# Redesigning a minibinder against CasB

The target was the CRISPR system CASCADE complex protein CasB, from Thermodesulfobacteriota.

Target sequence: MSALMEFLLRNADNKRVMATLRCGLVESTEMRAWPLLAHLDGIGSSQRARAVRTVAGLFALHPRDCSSGNMGTVCRQLCGSDETPWASGLGADDSPGPMGRRFLYLLNADREEICGRVCRLVRYAGSRDIPVNYTALEKDLSEWPRAREAWAAAFWAPVADETAENGGEAS

Starting binder: MDFDFDDRDENEEALEQLIDLIEDGKLNDPQLREAMRFARRAARRGGISRPLARRFEAAARRRLRH

The two are predicted to dock like this:
């Protein structure tokens, strides 16, 4: 567990700290979070600093942490009942569904854009009470775009249990 | 959601906290340079007072000389 996540979990019930960290998500108020995040690399405009402020602020908005998965996992859970991304290549007309289009837009982000695009999707996850692996998100945003393929794999992964149980004509 | 927060008071409180951190030696040189850039922009936009922004820059420059 990272020093950032230890700090966030220790302070999760501190309303003043959480309110201050949410200010780090908006450029005009981001300096308000800098004193709390100075020892955690959260000051300035570097990719790492933006990742730290983004994770801290999103945790403060949506404090549902989990230990597995990535943003591909989160976005997969956001799909409506009619959208099955793992099966998107089964039909002749392989247009992505609504969440697939939003996820592709996320994946196309560069280092400067990724934190803002993630914020929109995590806010949506919060409205649906879907947990986020903030430890993985901290690493993935700090090193973006290294995680791009892993996020894609999680979003479009086939349902292994269904394919494994009937190994006969399954192809 | 939106108390009528006085952005000036909250911004100035944060800048005073950053001054304390600078004086305690808790910011490195890249952090000091980034904080100075931000304080200058905030002062130009009226988000903090110019005297406080000048105090911040003075503290940061003293630290950077060492």
């Amino acid at each position: 567990m990272s020093a950032l996540m230890e700090f966030l979990l220790r302070n999760a019930d501190n309303k003043r700290v959480m309110a201050t960290l949410r200010c780090g998500l908006v450029e005009s108020t981001e300096m308000r979070a800098w004193p709390l995040l100075a020892h955690l690399d959260g000051i300035g405009s570097s990719q790492r600093a933006r990742a730290v402020r983004t994770v801290a602020g999103l945790f403060a908005l949506h404090p549902r942490d989990c230990s597995s998965g990535n943003m591909g996992t989160v976005c997969r859970q956001l799909c409506g009942s009619d959208e099955t991304p793992w099966a998107s290549g089964l039909g002749a007309d392989d247009s992505p569904g609504p969440m697939g289009r939003r996820f592709l837009y996320l994946l196309n982000a560069d280092r400067e854009e990724i934190c803002g695009r993630v914020c929109r999707l995590v806010r949506y996850a919060g409205s649906r009470d879907i947990p986020v692996n903030y430890t993985a998100l901290e690493k993935d945003l700090s090193e973006w775009p290294r995680a791009r393929e892993a996020w894609a794999a999680a979003f479009w992964a086939p349902v292994a249990d269904e394919t494994a149980e009937n190994g006969g004509e399954a192809s | 959601m939106d108390f009528d927060f006085d952005d000036r008071d909250e911004n100035e409180e944060a800048l005073e906290q950053l001054i304390d951190l600078i004086e305690d030696g808790k910011l490195n040189d890249p952090q000091l340079r980034e904080a100075m850039r931000f304080a200058r922009r905030a002062a130009r936009r009226g988000g903090i007072s110019r005297p406080l922004a000048r105090r911040f820059e003075a503290a940061a420059r003293r630290r950077l000389r060492h």

All structures and outcomes here were computed, so every verdict reflects a predicted interface rather than a measured affinity.

## Design 1

With Arg8Leu, Ala14Met and Ala35Val present, the binder's predicted hold loosened. Its Ala14, in helix 1, had rested on target Pro35, and its Ala35, in helix 2, on target Trp34; Arg8, in a loop, had no steady partner. The variant could not be placed reliably, leaving the cause open.

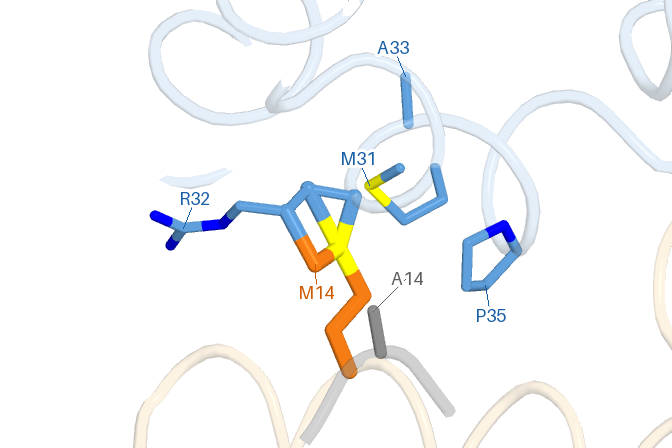
Ala14Met near target Met31, Arg32 and Pro35, with the old side chain gray, the new one orange and target residues blue. These views use one predicted model apiece and draw its polar contacts as dashes; the text follows the consensus of the predictions, so the two can differ.

## Design 2

For Asp7Asn, Glu34Gln and Phe38Leu, expected binding was far weaker than the running best's, still the starting binder. Asp7 had formed a salt bridge with target Arg32, and Glu34 a hydrogen bond with target Ser45. Phe38 had covered the target's Glu30, Met31 and Trp34. No convincing pose emerged, perhaps because two charges and an aromatic ring went at once.

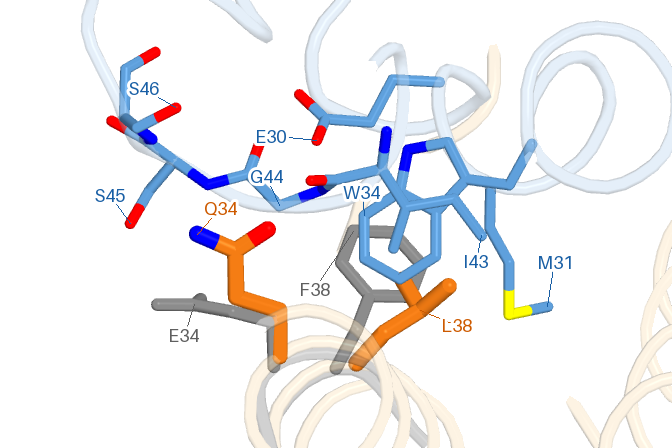
Phe38Leu and Glu34Gln, laid onto the earlier pose, near target Met31, Trp34 and Ser45.

## Design 3

Ala14Tyr, Leu27Tyr and Ala35Phe were together classed as strongly affinity-reducing in the prediction. The alanines had sat against target Pro35 and Trp34, while Leu27, in a loop, only grazed target Ala38 and Ile43. Rings replacing methyl groups may have crowded the interface, though the model was too uncertain to show it.

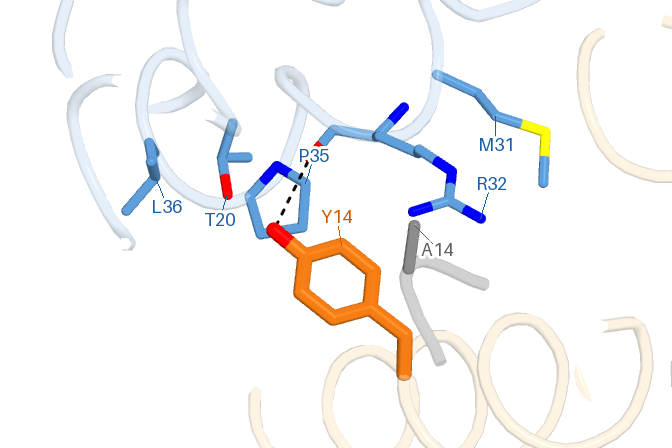
Ala14Tyr near target Thr20, Arg32, Pro35 and Leu36.

## Design 4

After Asn11Trp, Gln17Trp and Phe38Met, the binder showed a large loss in predicted affinity. In helix 1, Asn11 had hydrogen-bonded to target Arg32 and Gln17 had leaned on target Pro35. Tryptophans there may have been too bulky, and methionine lacked the flat face Phe38 had offered target Met31 and Trp34. No dependable pose resulted.

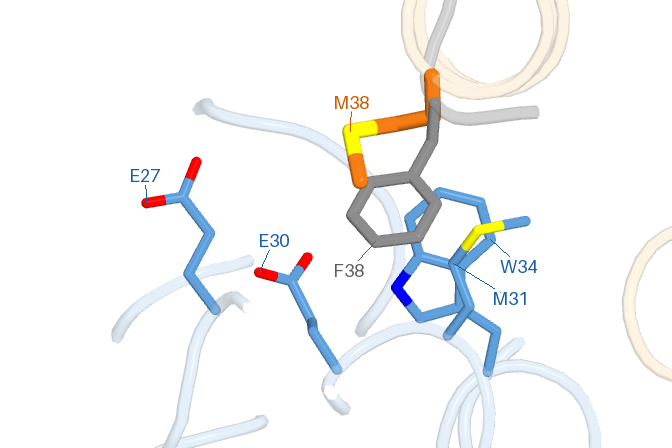
Phe38Met near target Glu30, Met31 and Trp34.

## Design 5

The Leu21Ile, Leu27Tyr and Arg45Glu variant showed much poorer modelled binding, with no settled orientation. Leu21 had touched target Pro35, Leu27 lay at the interface's edge, and Arg45, in helix 2, had no regular partner. Altered branching, added bulk or the reversed charge could each have been responsible.

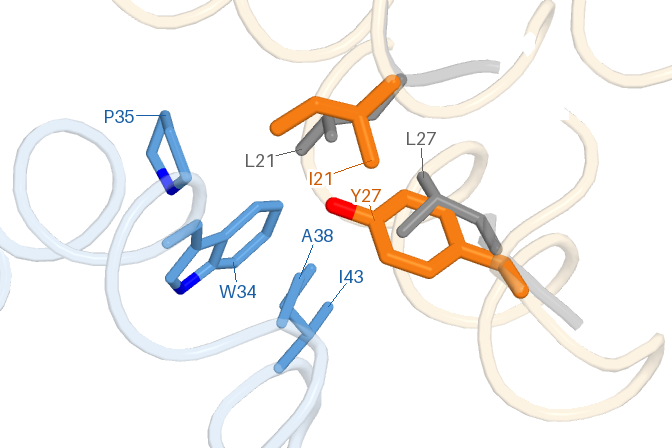
Leu27Tyr and Leu21Ile near target Pro35, Ala38 and Ile43.

## Design 6

With Glu10Asp, Leu18Asn, Leu27Ala and Ala35Val, the predicted grip loosened sharply, and the pose became uncertain. Glu10 had paired with target Arg32, which a shorter acid might struggle to reach. Leu18, in helix 1, had nestled against the target's Met31, Trp34 and Pro35, a nonpolar patch that presumably offered asparagine little.

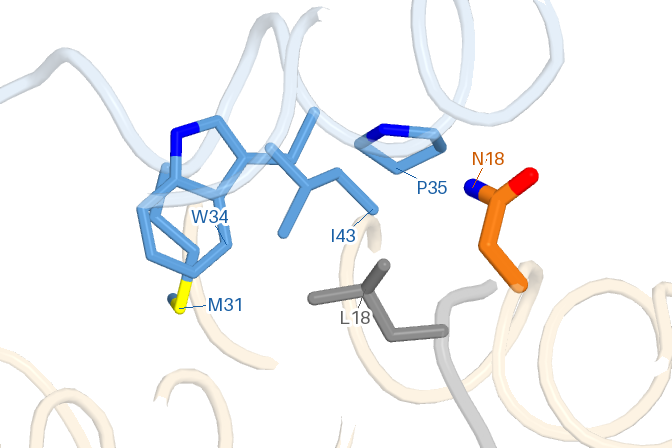
Leu18Asn, laid onto the earlier pose, near target Met31, Trp34 and Pro35.

## Design 7

For Glu10Asn, Ala14Lys, Leu27Met and Gln31Thr, expected binding fell far below the running best's. The replacements removed the acid paired with target Arg32 and put a positive charge near target Pro35. They also shortened Gln31, in helix 2, which had hydrogen-bonded to the backbone of target Ala38 and lain against target Ile43. Without a trustworthy pose, these remained only suspects.

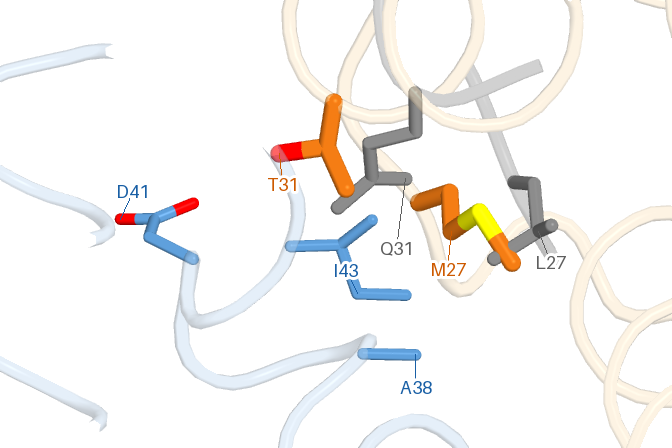
Gln31Thr and Leu27Met near target Ala38, Asp41 and Ile43.

## Design 8

The prediction classed Asn11Tyr, Leu15Ile and Glu34Gln as severely affinity-reducing. These residues had met the target's Arg32, Met31 and Gly44–Ser45 loop, respectively. Tyrosine was much larger than asparagine, isoleucine suits helices less well than leucine, and glutamine is usually a weaker hydrogen-bond acceptor than glutamate. The variant found no clear placement.

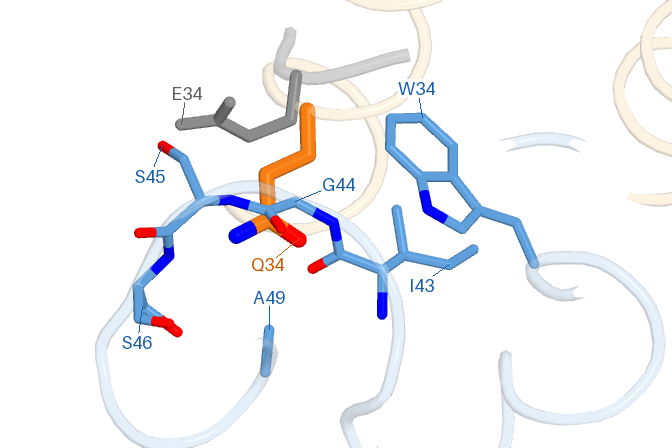
Glu34Gln, laid onto the earlier pose, near target Ile43, Gly44 and Ser45.

## Design 9

After Met1Asn, Ala35Val and Arg41Lys, the binder showed a large gain in predicted affinity and became the running best. Binder positions 1 and 41 had no steady contacts before or after, and Glu34 lost its hydrogen bond to target Ser45. Val35 met target Trp34 as alanine had, possibly filling the space better. Yet valine had also appeared in Designs 1 and 6, so it was no guarantee, and the contacts did not explain a gain this large.

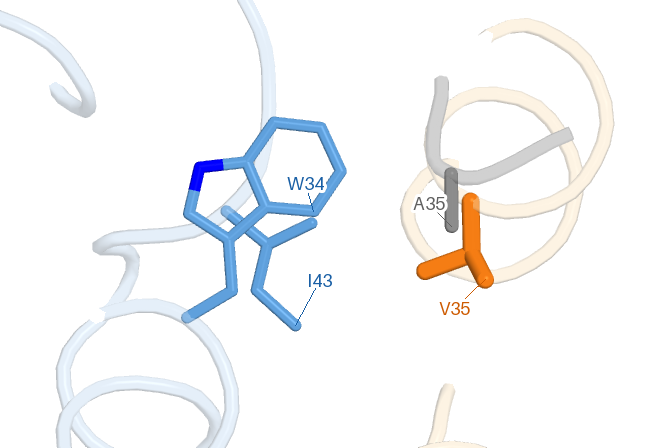
Ala35Val near target Trp34 and Ile43.

## Design 10

The Ala14Met, Gly47Tyr and Leu64Ile variant showed better modelled binding than Design 9 and was carried forward. Ala14 had by then been touching target Met31; methionine instead stretched across the target's Thr20, Arg32, Pro35 and Leu36. In the loop after helix 2, where glycine had contributed no contact, Tyr47 lay against target Glu27 and Ser28 and hydrogen-bonded to the former. Position 64 remained unengaged.

Elsewhere, the binder's Asn11 settled against target Arg32, Leu27 against target Ile43, and Arg37 bonded to target Ser45, while Asp7 and Glu10 lost their salt bridges to target Arg32. Broader packing plausibly outweighed that loss. Methionine could not take sole credit, and in Design 1, with different companions, it had accompanied a decline.

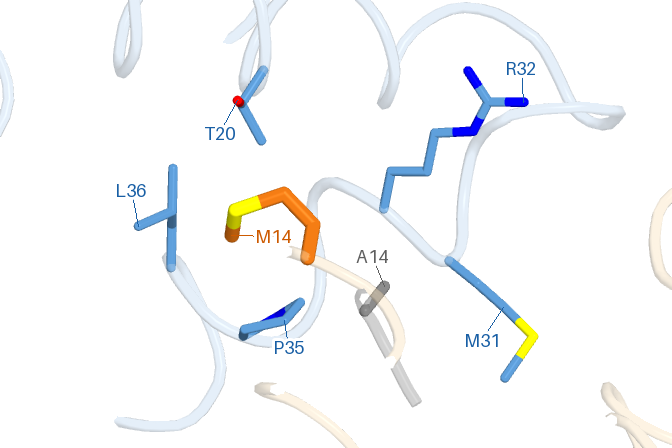
Ala14Met near target Thr20, Arg32, Pro35 and Leu36.

## Design 11

With Met14Ile, Ile48Val and Glu57Ile, the predicted hold loosened greatly relative to Design 10. Ile14 kept target Arg32 and Pro35 but no longer reached Thr20 or Leu36, suggesting that methionine's length mattered. Val48 sat more firmly on target Met31 than isoleucine had, and position 57, in helix 3, stayed out of contact. The binder's Gln31 also left target Ile43, and its Arg37 released target Ser45.

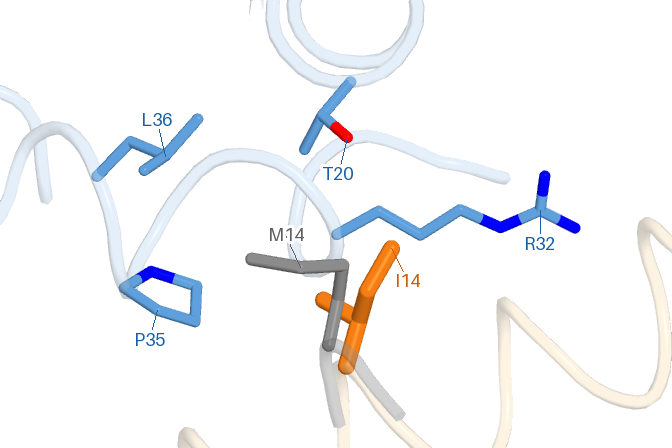
Met14Ile near target Thr20, Arg32, Pro35 and Leu36.

## Design 12

For Leu18Phe, Glu34Asn, Lys41Trp and Ile48Phe, expected binding was much weaker than the running best's. In Design 10, Leu18 had fitted against target Trp34 and Pro35, Glu34 had touched target Gly44, and Lys41 had acquired a salt bridge to target Glu27. Tryptophan could not supply that charge, and the phenylalanines may have lacked room. No credible pose was available to check.

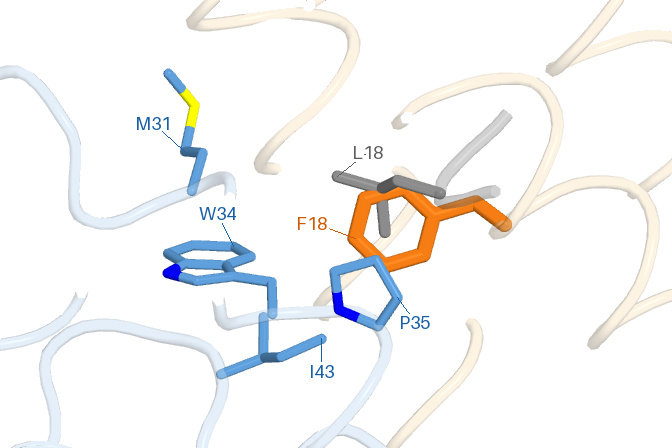
Leu18Phe near target Met31, Trp34 and Pro35.

## Design 13

Leu15Gln, Gln17Leu, Leu18Phe and Val35Leu were classed as heavily affinity-reducing in the prediction. Leu15, which had covered target Met31 and Arg32, became polar, while Gln17, beside target Pro35, became nonpolar. Both Leu18 and Val35 grew where they had met target Trp34. The arrangement was unresolved, but overfilling around that ring seemed plausible.

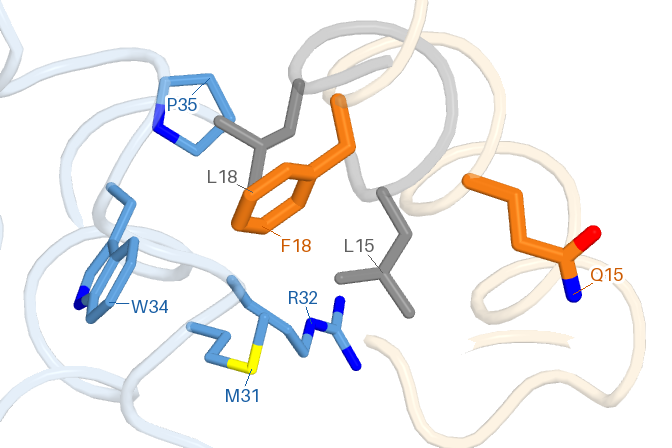
Leu18Phe and Leu15Gln near target Met31, Arg32, Trp34 and Pro35.

## Design 14

After Leu18Tyr, Gln31Leu and Arg45Tyr, predicted affinity dropped far below the running best's, with no reliable pose. Leucine could not reproduce Gln31's hydrogen bond to the backbone of target Ala38, nor tyrosine the salt bridge Arg45 by then made with target Glu27. A ring again replaced Leu18 beside target Trp34 and Pro35, possibly a poor fit.

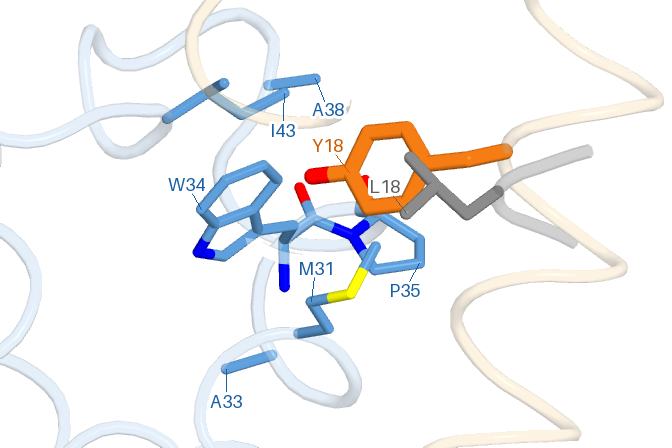
Leu18Tyr, laid onto the earlier pose, near target Met31, Trp34 and Pro35.

## Design 15

The Leu21Lys, Leu27Met, Phe38Tyr and Ile48Thr variant showed far poorer computed binding. The leucines had rested on target Pro35 and Ile43, Phe38 had spanned the target's Glu27, Glu30, Met31 and Trp34, and Ile48 had brushed target Met31. Adding a charge and hydroxyls to this largely nonpolar face may have been costly, although the placement was too doubtful to tell.

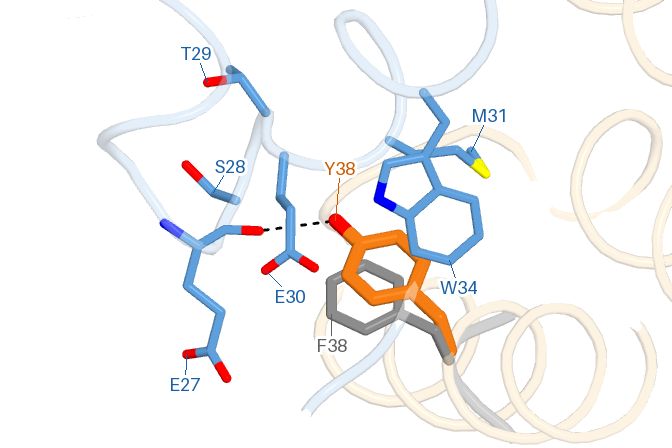
Phe38Tyr near target Glu27, Glu30, Met31 and Trp34.

## Design 16

With Glu12Asp, Arg37Ala, Arg40Gln and Ile48Met, the predicted hold tightened over Design 10, giving a new running best. Ala37, in helix 2, gave up arginine's hydrogen bond to target Ser45. Positions 12 and 40 had no steady partners either way, and Met48 merely skimmed target Met31, like isoleucine.

The binder's Leu18 regained target Met31, its Phe38 drew away from target Glu27, and its Glu34 now bonded to both the side chain and backbone of target Ser45. Removing the arginines may have allowed a small resettling, but the replaced residues' own contacts did not explain the gain.

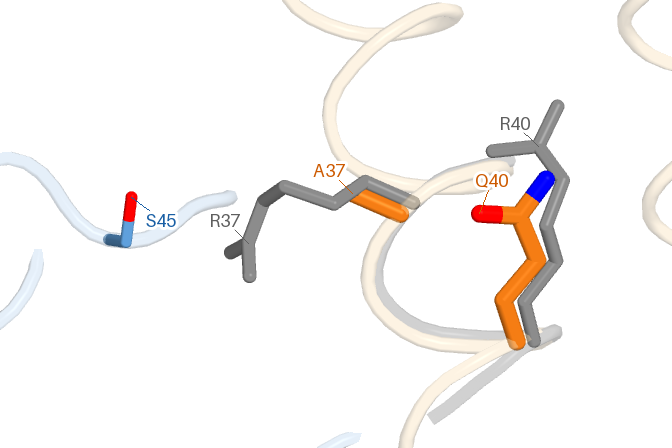
Arg37Ala and Arg40Gln, with target Ser45.

## Design 17

For Asp6Phe, Glu10Asp, Glu34Gln and Met48Gln, expected binding was far weaker than Design 16's, and no firm pose emerged. Asp6 and Glu10 had lacked steady partners, and Met48 had been marginal. Glu34, hydrogen-bonded to target Ser45, was the likeliest suspect: every design replacing it fared badly, though none changed it alone.

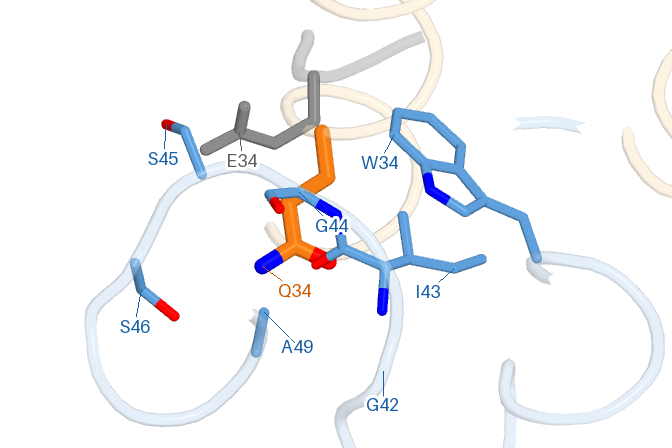
Glu34Gln, laid onto the earlier pose, near target Gly44 and Ser45.

## Design 18

The prediction classed Glu13Phe, Phe38Trp, Lys41Glu and Arg45Trp as strongly affinity-reducing. Glu13 had formed a salt bridge with target Arg16, and Lys41 and Arg45 with target Glu27. None of the new side chains could keep those pairings, and Glu41 might have repelled the target's acid. Tryptophan may also have overfilled Phe38's place beside target Met31 and Trp34. The pose was again uncertain.

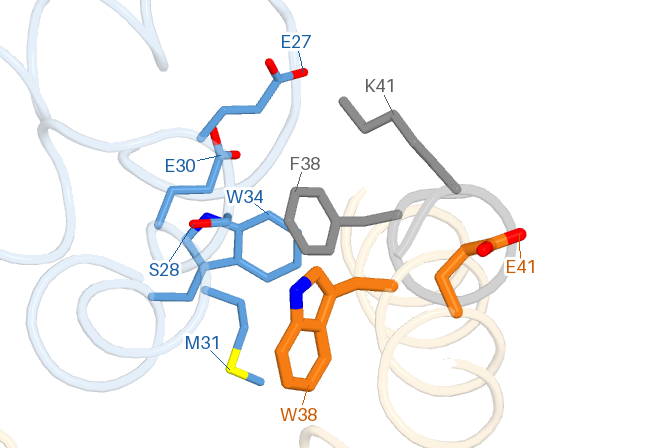
Phe38Trp and Lys41Glu near target Glu27, Met31 and Trp34.

## What the predictions favored

Design 16 was the best overall, with a confidently modelled interface and far stronger predicted binding than the start. It carried Met1Asn, Glu12Asp, Ala14Met, Ala35Val, Arg37Ala, Arg40Gln, Arg41Lys, Gly47Tyr, Ile48Met and Leu64Ile.

Final binder: NDFDFDDRDENDEMLEQLIDLIEDGKLNDPQLREVMAFAQKAARRGYMSRPLARRFEAAARRRIRH

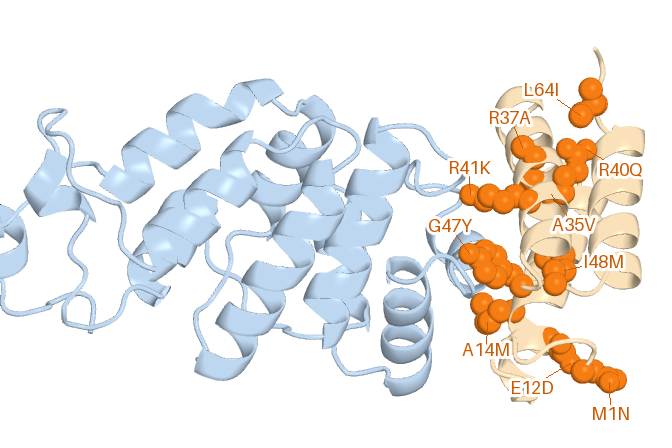
The final complex, with the target pale blue, the binder pale orange and side chains that differ from the start as orange spheres.

The predictions favored a closely fitted nonpolar face over the target's Met31, Trp34 and Pro35. On the binder, that meant leucines at 15, 18 and 21, a compact valine at 35, phenylalanine at 38, and a long, flexible methionine at 14 reaching target Thr20 and Leu36.

Around that core, they favored complementary polar groups. The binder's Asn11 met target Arg32, Glu13 met target Arg16, Gln31 met the backbone of target Ala38, and Glu34 met target Ser45. Lys41, Arg45 and Tyr47 gathered around target Glu27. The early salt bridges to target Arg32 appeared dispensable.

They disfavored designs that put rings at binder positions 11, 14, 18 or 35, replaced Phe38, made the core leucines polar, or removed the side chains serving the target's Glu27, Ala38 and Ser45. Because replacements always came in groups, these preferences remained inferences about combinations.